# Reading a minibinder's interface with a RhoGAP domain

The target, from a Rhabditomorpha RhoGAP domain protein: MEMQAERFPQLQLPWIETTLIDLLYESGARRTEGVPADPDQLMTTKARLDMFVVPVVHDPHVPAGLLKLWLRQLPEPLIPHNFYQRALSASENPAEVTRLIQMLPSTNQLVLAKLISCLQDLSREEVVAHTKMDVSNLAMVMAPNVLR

The starting minibinder, 94 residues long: MDDKEIIIVFFFYDDEDDEDIIVVVRLRFSNGTLTLHVSPHNKDDDDDDDEFDFEFDNDDVEDEEQIEAFIFFIYVLLFFRFNRRFLRRWRRRQ

The site is mostly helical. The binder's first helix lies across hydrophobic target residues, including Val97, Ile101, Leu112 and Ile116. Binder strands reach the target near Pro94 and Ser136, and a second helix lies by Gln109 and Leu110.

All structures here come from a prediction model, and changes in binding reflect its judgment of each interface, not measurements. Each candidate carries one mutation and is compared with the incumbent, the best design so far.

## Phe52 to His

Q: The binder's Phe52, on the fourth strand, has no steady contact with the target. What happens when it becomes His?

A: The calculation strongly disfavors this candidate and cannot place it confidently on the target. Contacts do not explain the result, though Phe52 may support the binder's own fold.

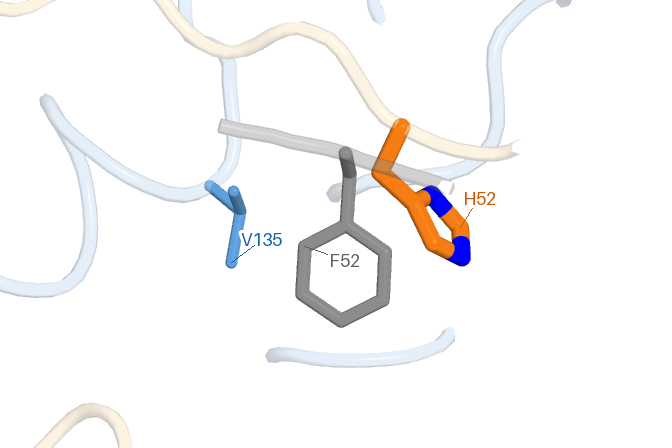
Phe52 to His near target Val135, with the old side chain gray, the new one orange and target residues blue. These views use one predicted model apiece and draw its polar contacts as dashes; a bond that most other predictions lack is treated as absent in the text.

## Leu77 to Phe

Q: In the binder's first helix, Leu77 rests against target Ile116. How does Phe fare there?

A: It is favored by the calculation and becomes the incumbent. Phe77 keeps Ile116 and extends to the target's Gln120 and Val135, while binder Arg81 gains a hydrogen bond to Gln120. The ring probably fills space that Leu leaves open.

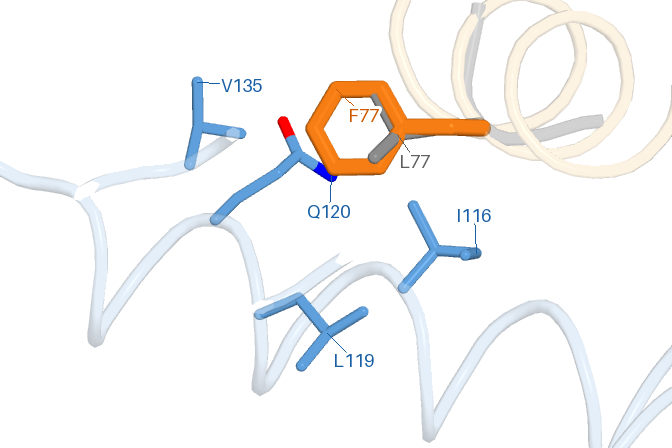
Leu77 to Phe, with target Ile116, Leu119, Gln120 and Val135.

## Arg81 to Leu

Q: The binder's Arg81, further along that helix, lies against target Gln120 and hydrogen-bonds to it. What does Leu do here?

A: The candidate is heavily disfavored. Leu81 still touches Gln120, but its side chain cannot hydrogen-bond. Losing that polar pairing is a plausible cause, although contacts also shift elsewhere.

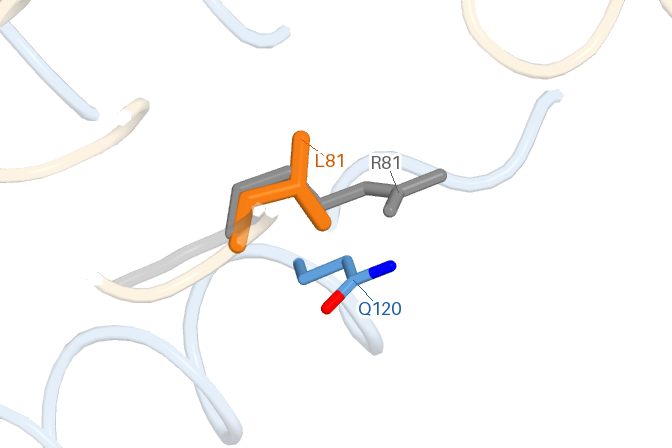
Arg81 to Leu, beside target Gln120.

## Glu65 to Thr

Q: Early in the first helix, binder Glu65 touches target Tyr84 and Leu88. Does the shorter Thr make a difference?

A: The calculation is essentially indifferent, so the incumbent stays. Thr65 keeps Leu88 but loses Tyr84, and binder Phe56 parts from target Met140. The longer reach of Glu seems dispensable.

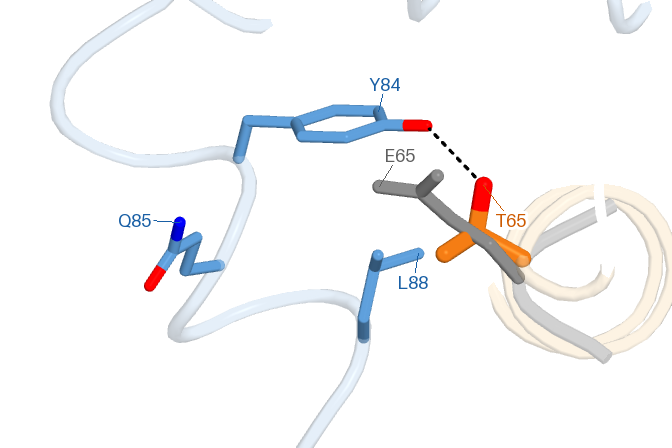
Glu65 to Thr, with target Tyr84, Gln85 and Leu88.

## Phe79 to Met

Q: The binder's Phe79, in the first helix, covers target Thr98, Ile101 and Gln102. How does Met compare?

A: Met is disfavored. It holds Thr98 and Ile101 and trades Gln102 for Val97, while binder Phe10 loses its contact with Val97. A flexible chain may cover this surface less well than a broad, rigid ring.

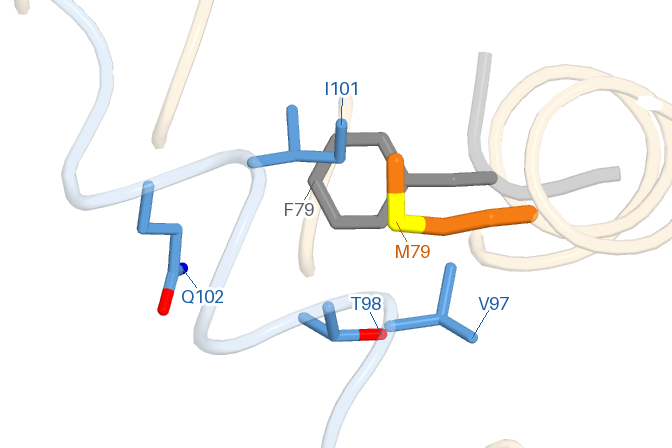
Phe79 to Met, with target Val97, Thr98, Ile101 and Gln102.

## Phe10 to Tyr

Q: On the binder's first strand, Phe10 meets target Pro94 and Val97. What follows from the added hydroxyl of Tyr?

A: The calculation disfavors it. Tyr10 retains Pro94 but loses Val97, and binder Ile6 leaves target Glu92. The hydroxyl gains no hydrogen bond to the target and may nudge the ring off this nonpolar patch.

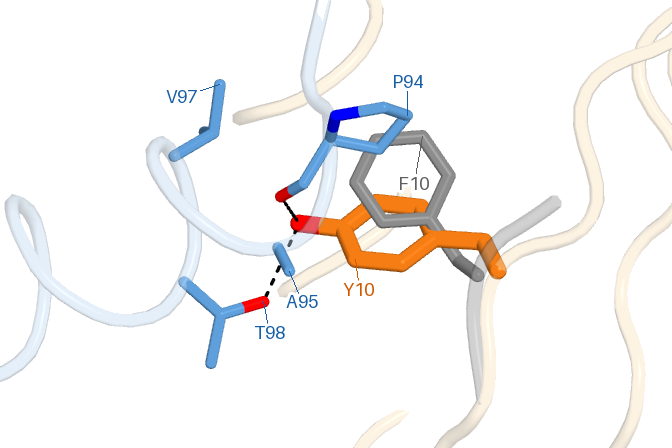
Phe10 to Tyr, with target Pro94, Ala95, Val97 and Thr98.

## Phe80 to Met

Q: From the first helix, binder Phe80 sits among target Ile101, Gln109, Leu112, Ala113 and Ile116. What is the effect of Met?

A: It is sharply disfavored, and the model yields no reliable bound arrangement, so its contacts cannot be read. The ring likely serves as an anchor, with a shape that hydrophobicity alone cannot replace.

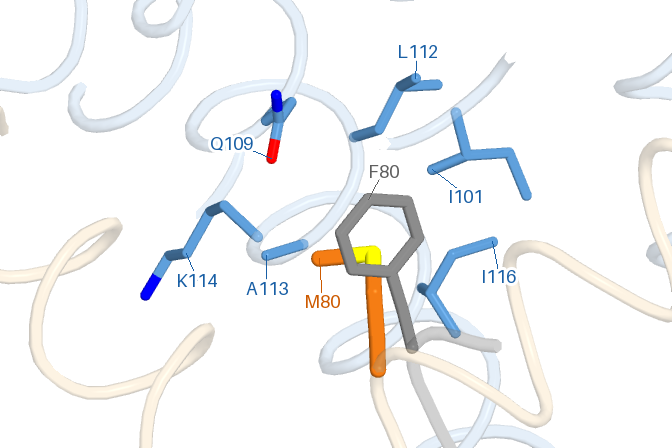
Phe80 to Met in an overlay of the models, with target Ile101, Gln109, Leu112, Ala113 and Ile116.

## Trp90 to Leu

Q: In the incumbent's second helix, Trp90 lies against target Leu110, Ala113, Lys114 and Ser117. How is the smaller Leu received?

A: The calculation favors Leu, and this candidate takes over as incumbent. Leu90 touches the target's Gln109 and Leu110, while binder Phe86 gains Gln102 and binder Gln94 gains Leu110. A compact hydrophobic side chain may let the helix settle better, even though the residue itself reaches less of the target.

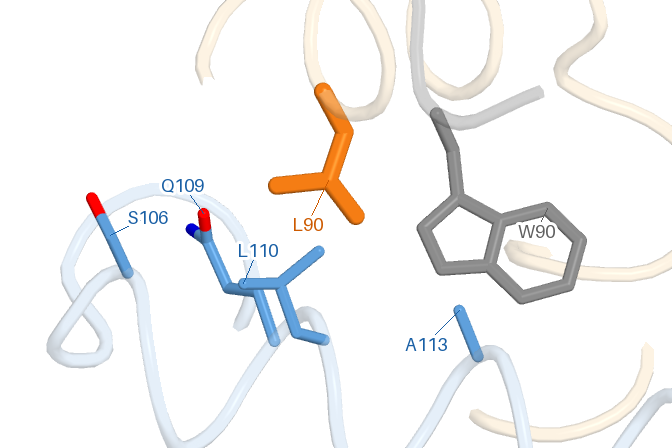
Trp90 to Leu in an overlay of the models, with target Ser106, Gln109, Leu110 and Ala113.

## Ile6 to Lys

Q: The binder's Ile6, on the first strand, contacts target Glu92. What does the positive charge of Lys bring?

A: The candidate is neither favored nor disfavored, and Ile stays. Lys6 keeps the contact and forms a salt bridge with Glu92. On a loop that is probably exposed, water may compete well enough to cancel the benefit.

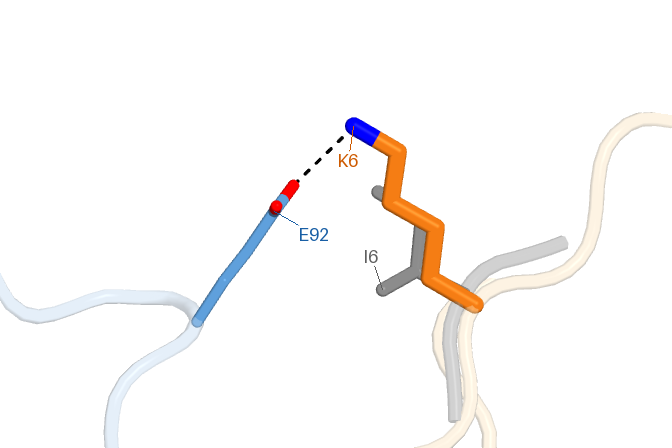
Ile6 to Lys, beside target Glu92.

## Phe72 to Pro

Q: Midway along the first helix, binder Phe72 nestles among target Ile79, Ala87, Val97, Leu100 and Leu147. What happens with Pro?

A: Pro is disfavored by the calculation. It keeps Leu147 and picks up Leu88, but loses the rest of the pocket. The likely cost is a poorly filled hydrophobic hollow, perhaps compounded by proline's inability to donate a helical backbone hydrogen bond.

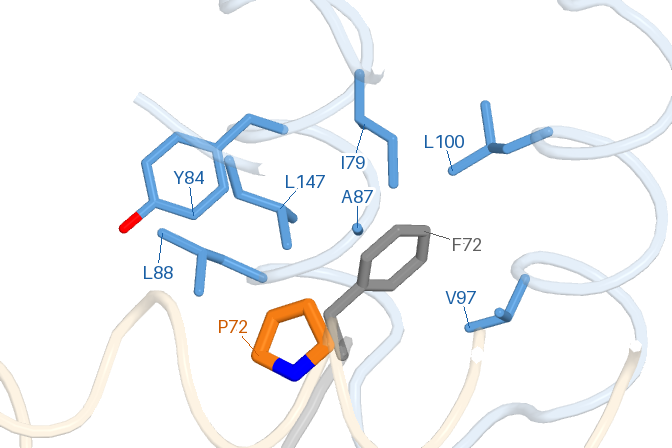
Phe72 to Pro, with target Ile79, Tyr84, Ala87, Leu88, Val97, Leu100 and Leu147.

## Tyr75 to Leu

Q: The binder's Tyr75, in the first helix, touches target Ser91 and Val97 and hydrogen-bonds to the Ser91 backbone. How does Leu perform?

A: About equally in the calculation, which leaves the incumbent in place. Leu75 touches both residues without the hydrogen bond, and some contacts rearrange elsewhere. Nonpolar packing appears sufficient here.

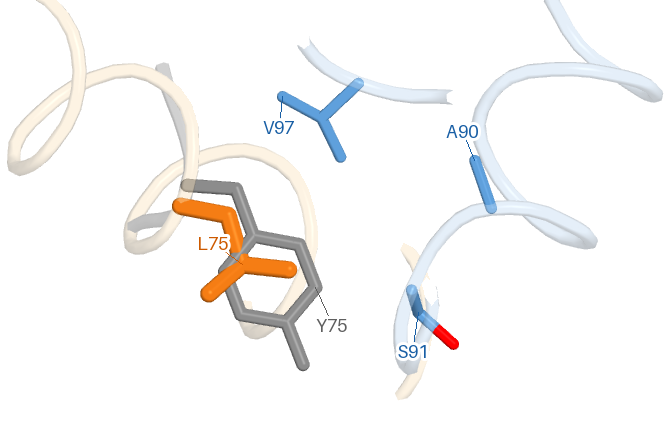
Tyr75 to Leu, with target Ala90, Ser91 and Val97.

## Phe79 to Asn

Q: In the current incumbent, Phe79 rests on target Thr98 and Ile101. How does the small, polar Asn fare?

A: The calculation disfavors it by a wide margin. Asn79 keeps both neighbors and even hydrogen-bonds to Thr98, but the binder's first strand loses contact with target Glu92 and Val97. Together with the milder setback for Met, this suggests a need for broad nonpolar coverage.

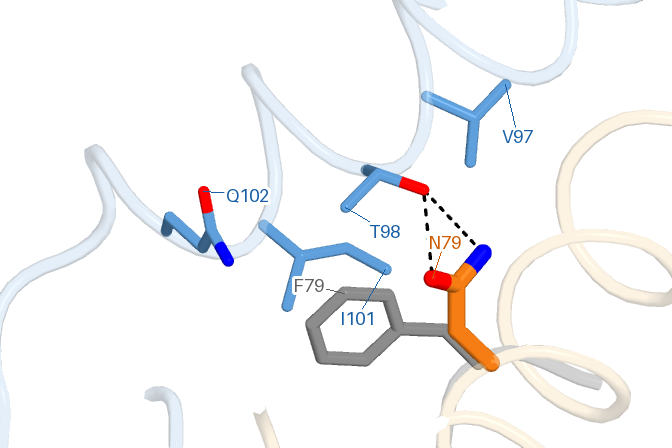
Phe79 to Asn, with target Val97, Thr98, Ile101 and Gln102.

## Glu68 to Lys

Q: Binder Glu68, in the first helix, leans on target Leu88. Does reversing its charge with Lys matter?

A: The calculation shows no real preference, and Glu is retained. Lys68 touches Leu88 too. Either side chain can offer its aliphatic stem to a leucine, so the charge at the tip probably matters little.

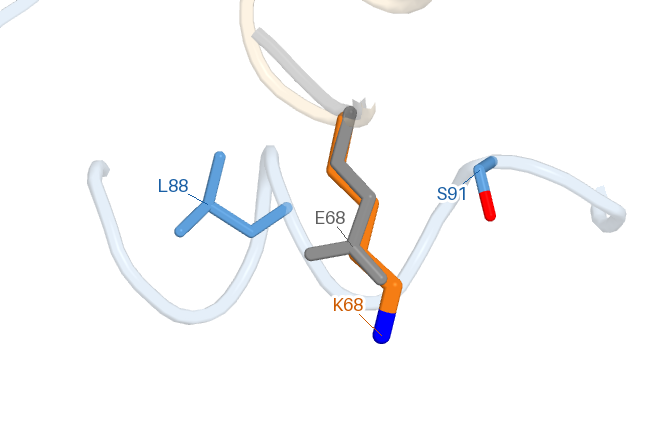
Glu68 to Lys, with target Leu88 and Ser91.

## Arg93 to Glu

Q: In the second helix, binder Arg93 now hydrogen-bonds to target Gln109. What comes of replacing it with Glu?

A: The result is roughly a tie, so the incumbent stands. Glu93 gives up Gln109 and makes a backbone hydrogen bond with target Gln12. This end of the binder seems able to exchange polar partners at little cost.

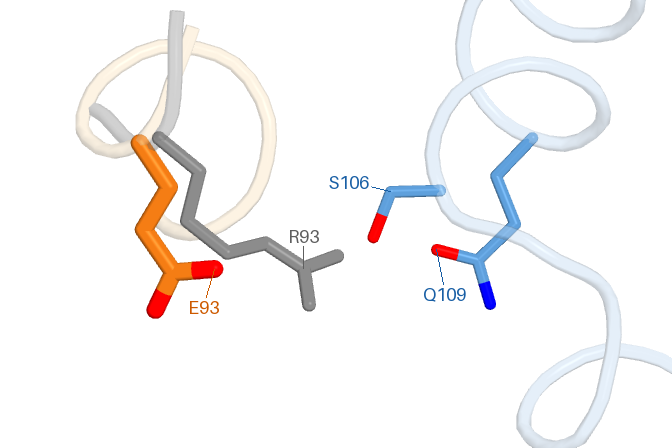
Arg93 to Glu, with target Ser106 and Gln109.

## Leu90 to Glu

Q: The binder's Leu90 sits against target Gln109 and Leu110. How does the charged Glu compare?

A: This mutation is disfavored. Glu90 only grazes Leu110, and the contacts from binder Phe86 to Gln102 and binder Gln94 to Leu110 disappear. Being smaller than Trp is apparently not enough, since a carboxylate is a poor partner for the target's leucine.

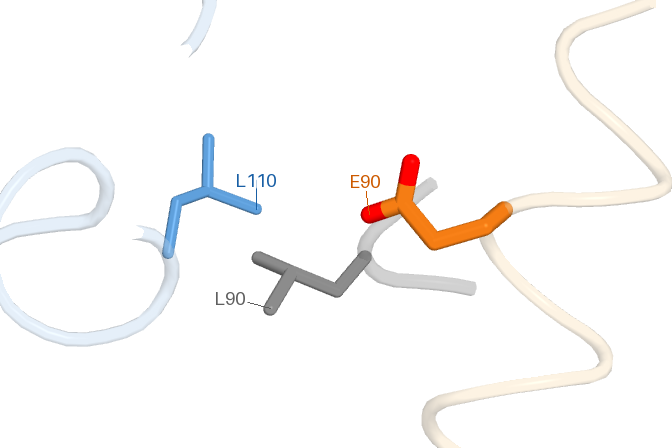
Leu90 to Glu in an overlay of the models, beside target Leu110.

## Phe86 to Ser

Q: Also in the second helix, binder Phe86 lies across target Gln102 and Gln109. What does Ser do between these polar neighbors?

A: The calculation disfavors the candidate. Ser86 makes no lasting contact with the target, and binder Arg81 loses its hydrogen bond to Gln120. Glutamines offer surfaces for a ring to rest on, and Ser is probably too short to reach them.

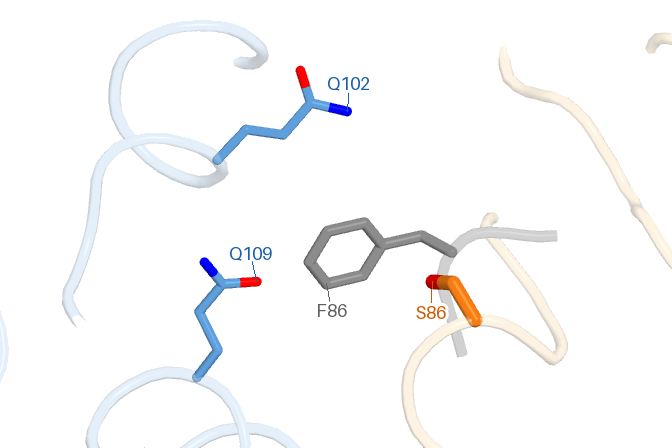
Phe86 to Ser, with target Gln102 and Gln109.

## Phe72 to Tyr

Q: Binder Phe72 still occupies the pocket of target Ile79, Ala87, Val97, Leu100 and Leu147. What happens when it becomes Tyr?

A: Tyr is disfavored by the calculation. It keeps most of the pocket but loses Leu100, and binder Ile71 leaves target Ser91. Burying a hydroxyl may be costly here. Read alongside Pro, the result suggests a pocket best filled by a large, wholly nonpolar side chain.

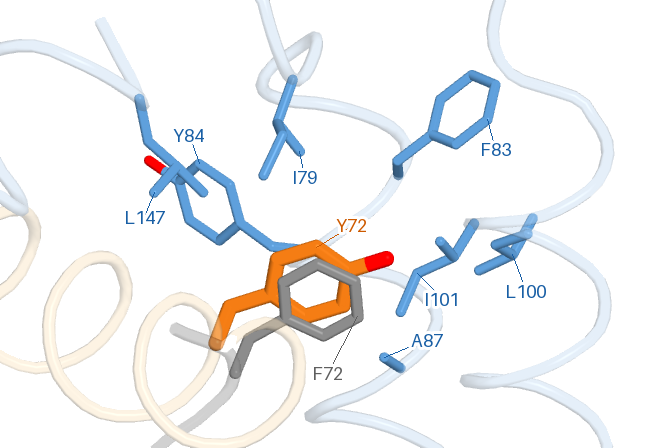
Phe72 to Tyr, with target Ile79, Phe83, Tyr84, Ala87, Leu100, Ile101 and Leu147.

## The resulting design

The best design overall carries Leu77 to Phe and Trp90 to Leu. The calculation strongly favors it over the start, and its predicted interface is confident.

Its sequence: MDDKEIIIVFFFYDDEDDEDIIVVVRLRFSNGTLTLHVSPHNKDDDDDDDEFDFEFDNDDVEDEEQIEAFIFFIYVFLFFRFNRRFLRRLRRRQ

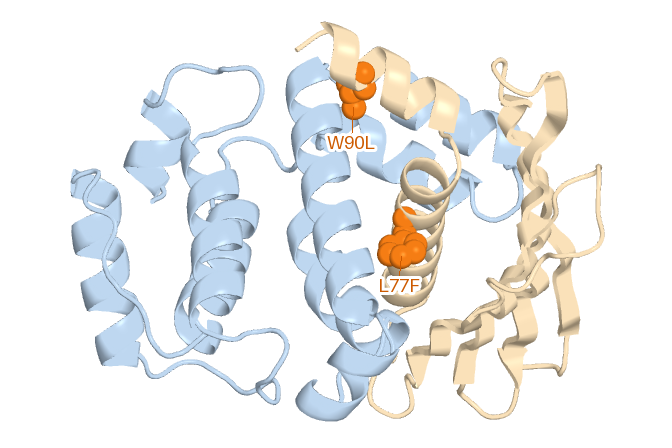
The whole complex, with the target pale blue, the binder pale orange and side chains that differ from the start as orange spheres.

## What this target wants

The predictions favor a first helix that presents a row of Phe rings. Binder Phe72 fills the pocket by target Leu100, Phe77 spans target Ile116 and Val135, Phe79 covers target Thr98 and Ile101, and Phe80 sits by target Leu112. Binder Phe73 is also extensively engaged, although no candidate tests it.

Around that core, the predictions favor binder Arg81 paired with target Gln120, Phe10 against target Pro94 and Val97, Phe86 across the target's glutamines, and a medium-sized hydrophobic residue at binder position 90 facing target Leu110. Binder positions 6, 65, 68, 75 and 93 tolerate the substitutions tried, and the added salt bridge brings no predicted gain.

The changes to avoid, by the same predictions, are hydroxyls on the binder's rings at 10 and 72, Pro at 72, flexible or small replacements for the rings at 79, 80 and 86, Leu at 81, and Trp or Glu at 90. Phe52 is also best kept, even without a steady contact with the target.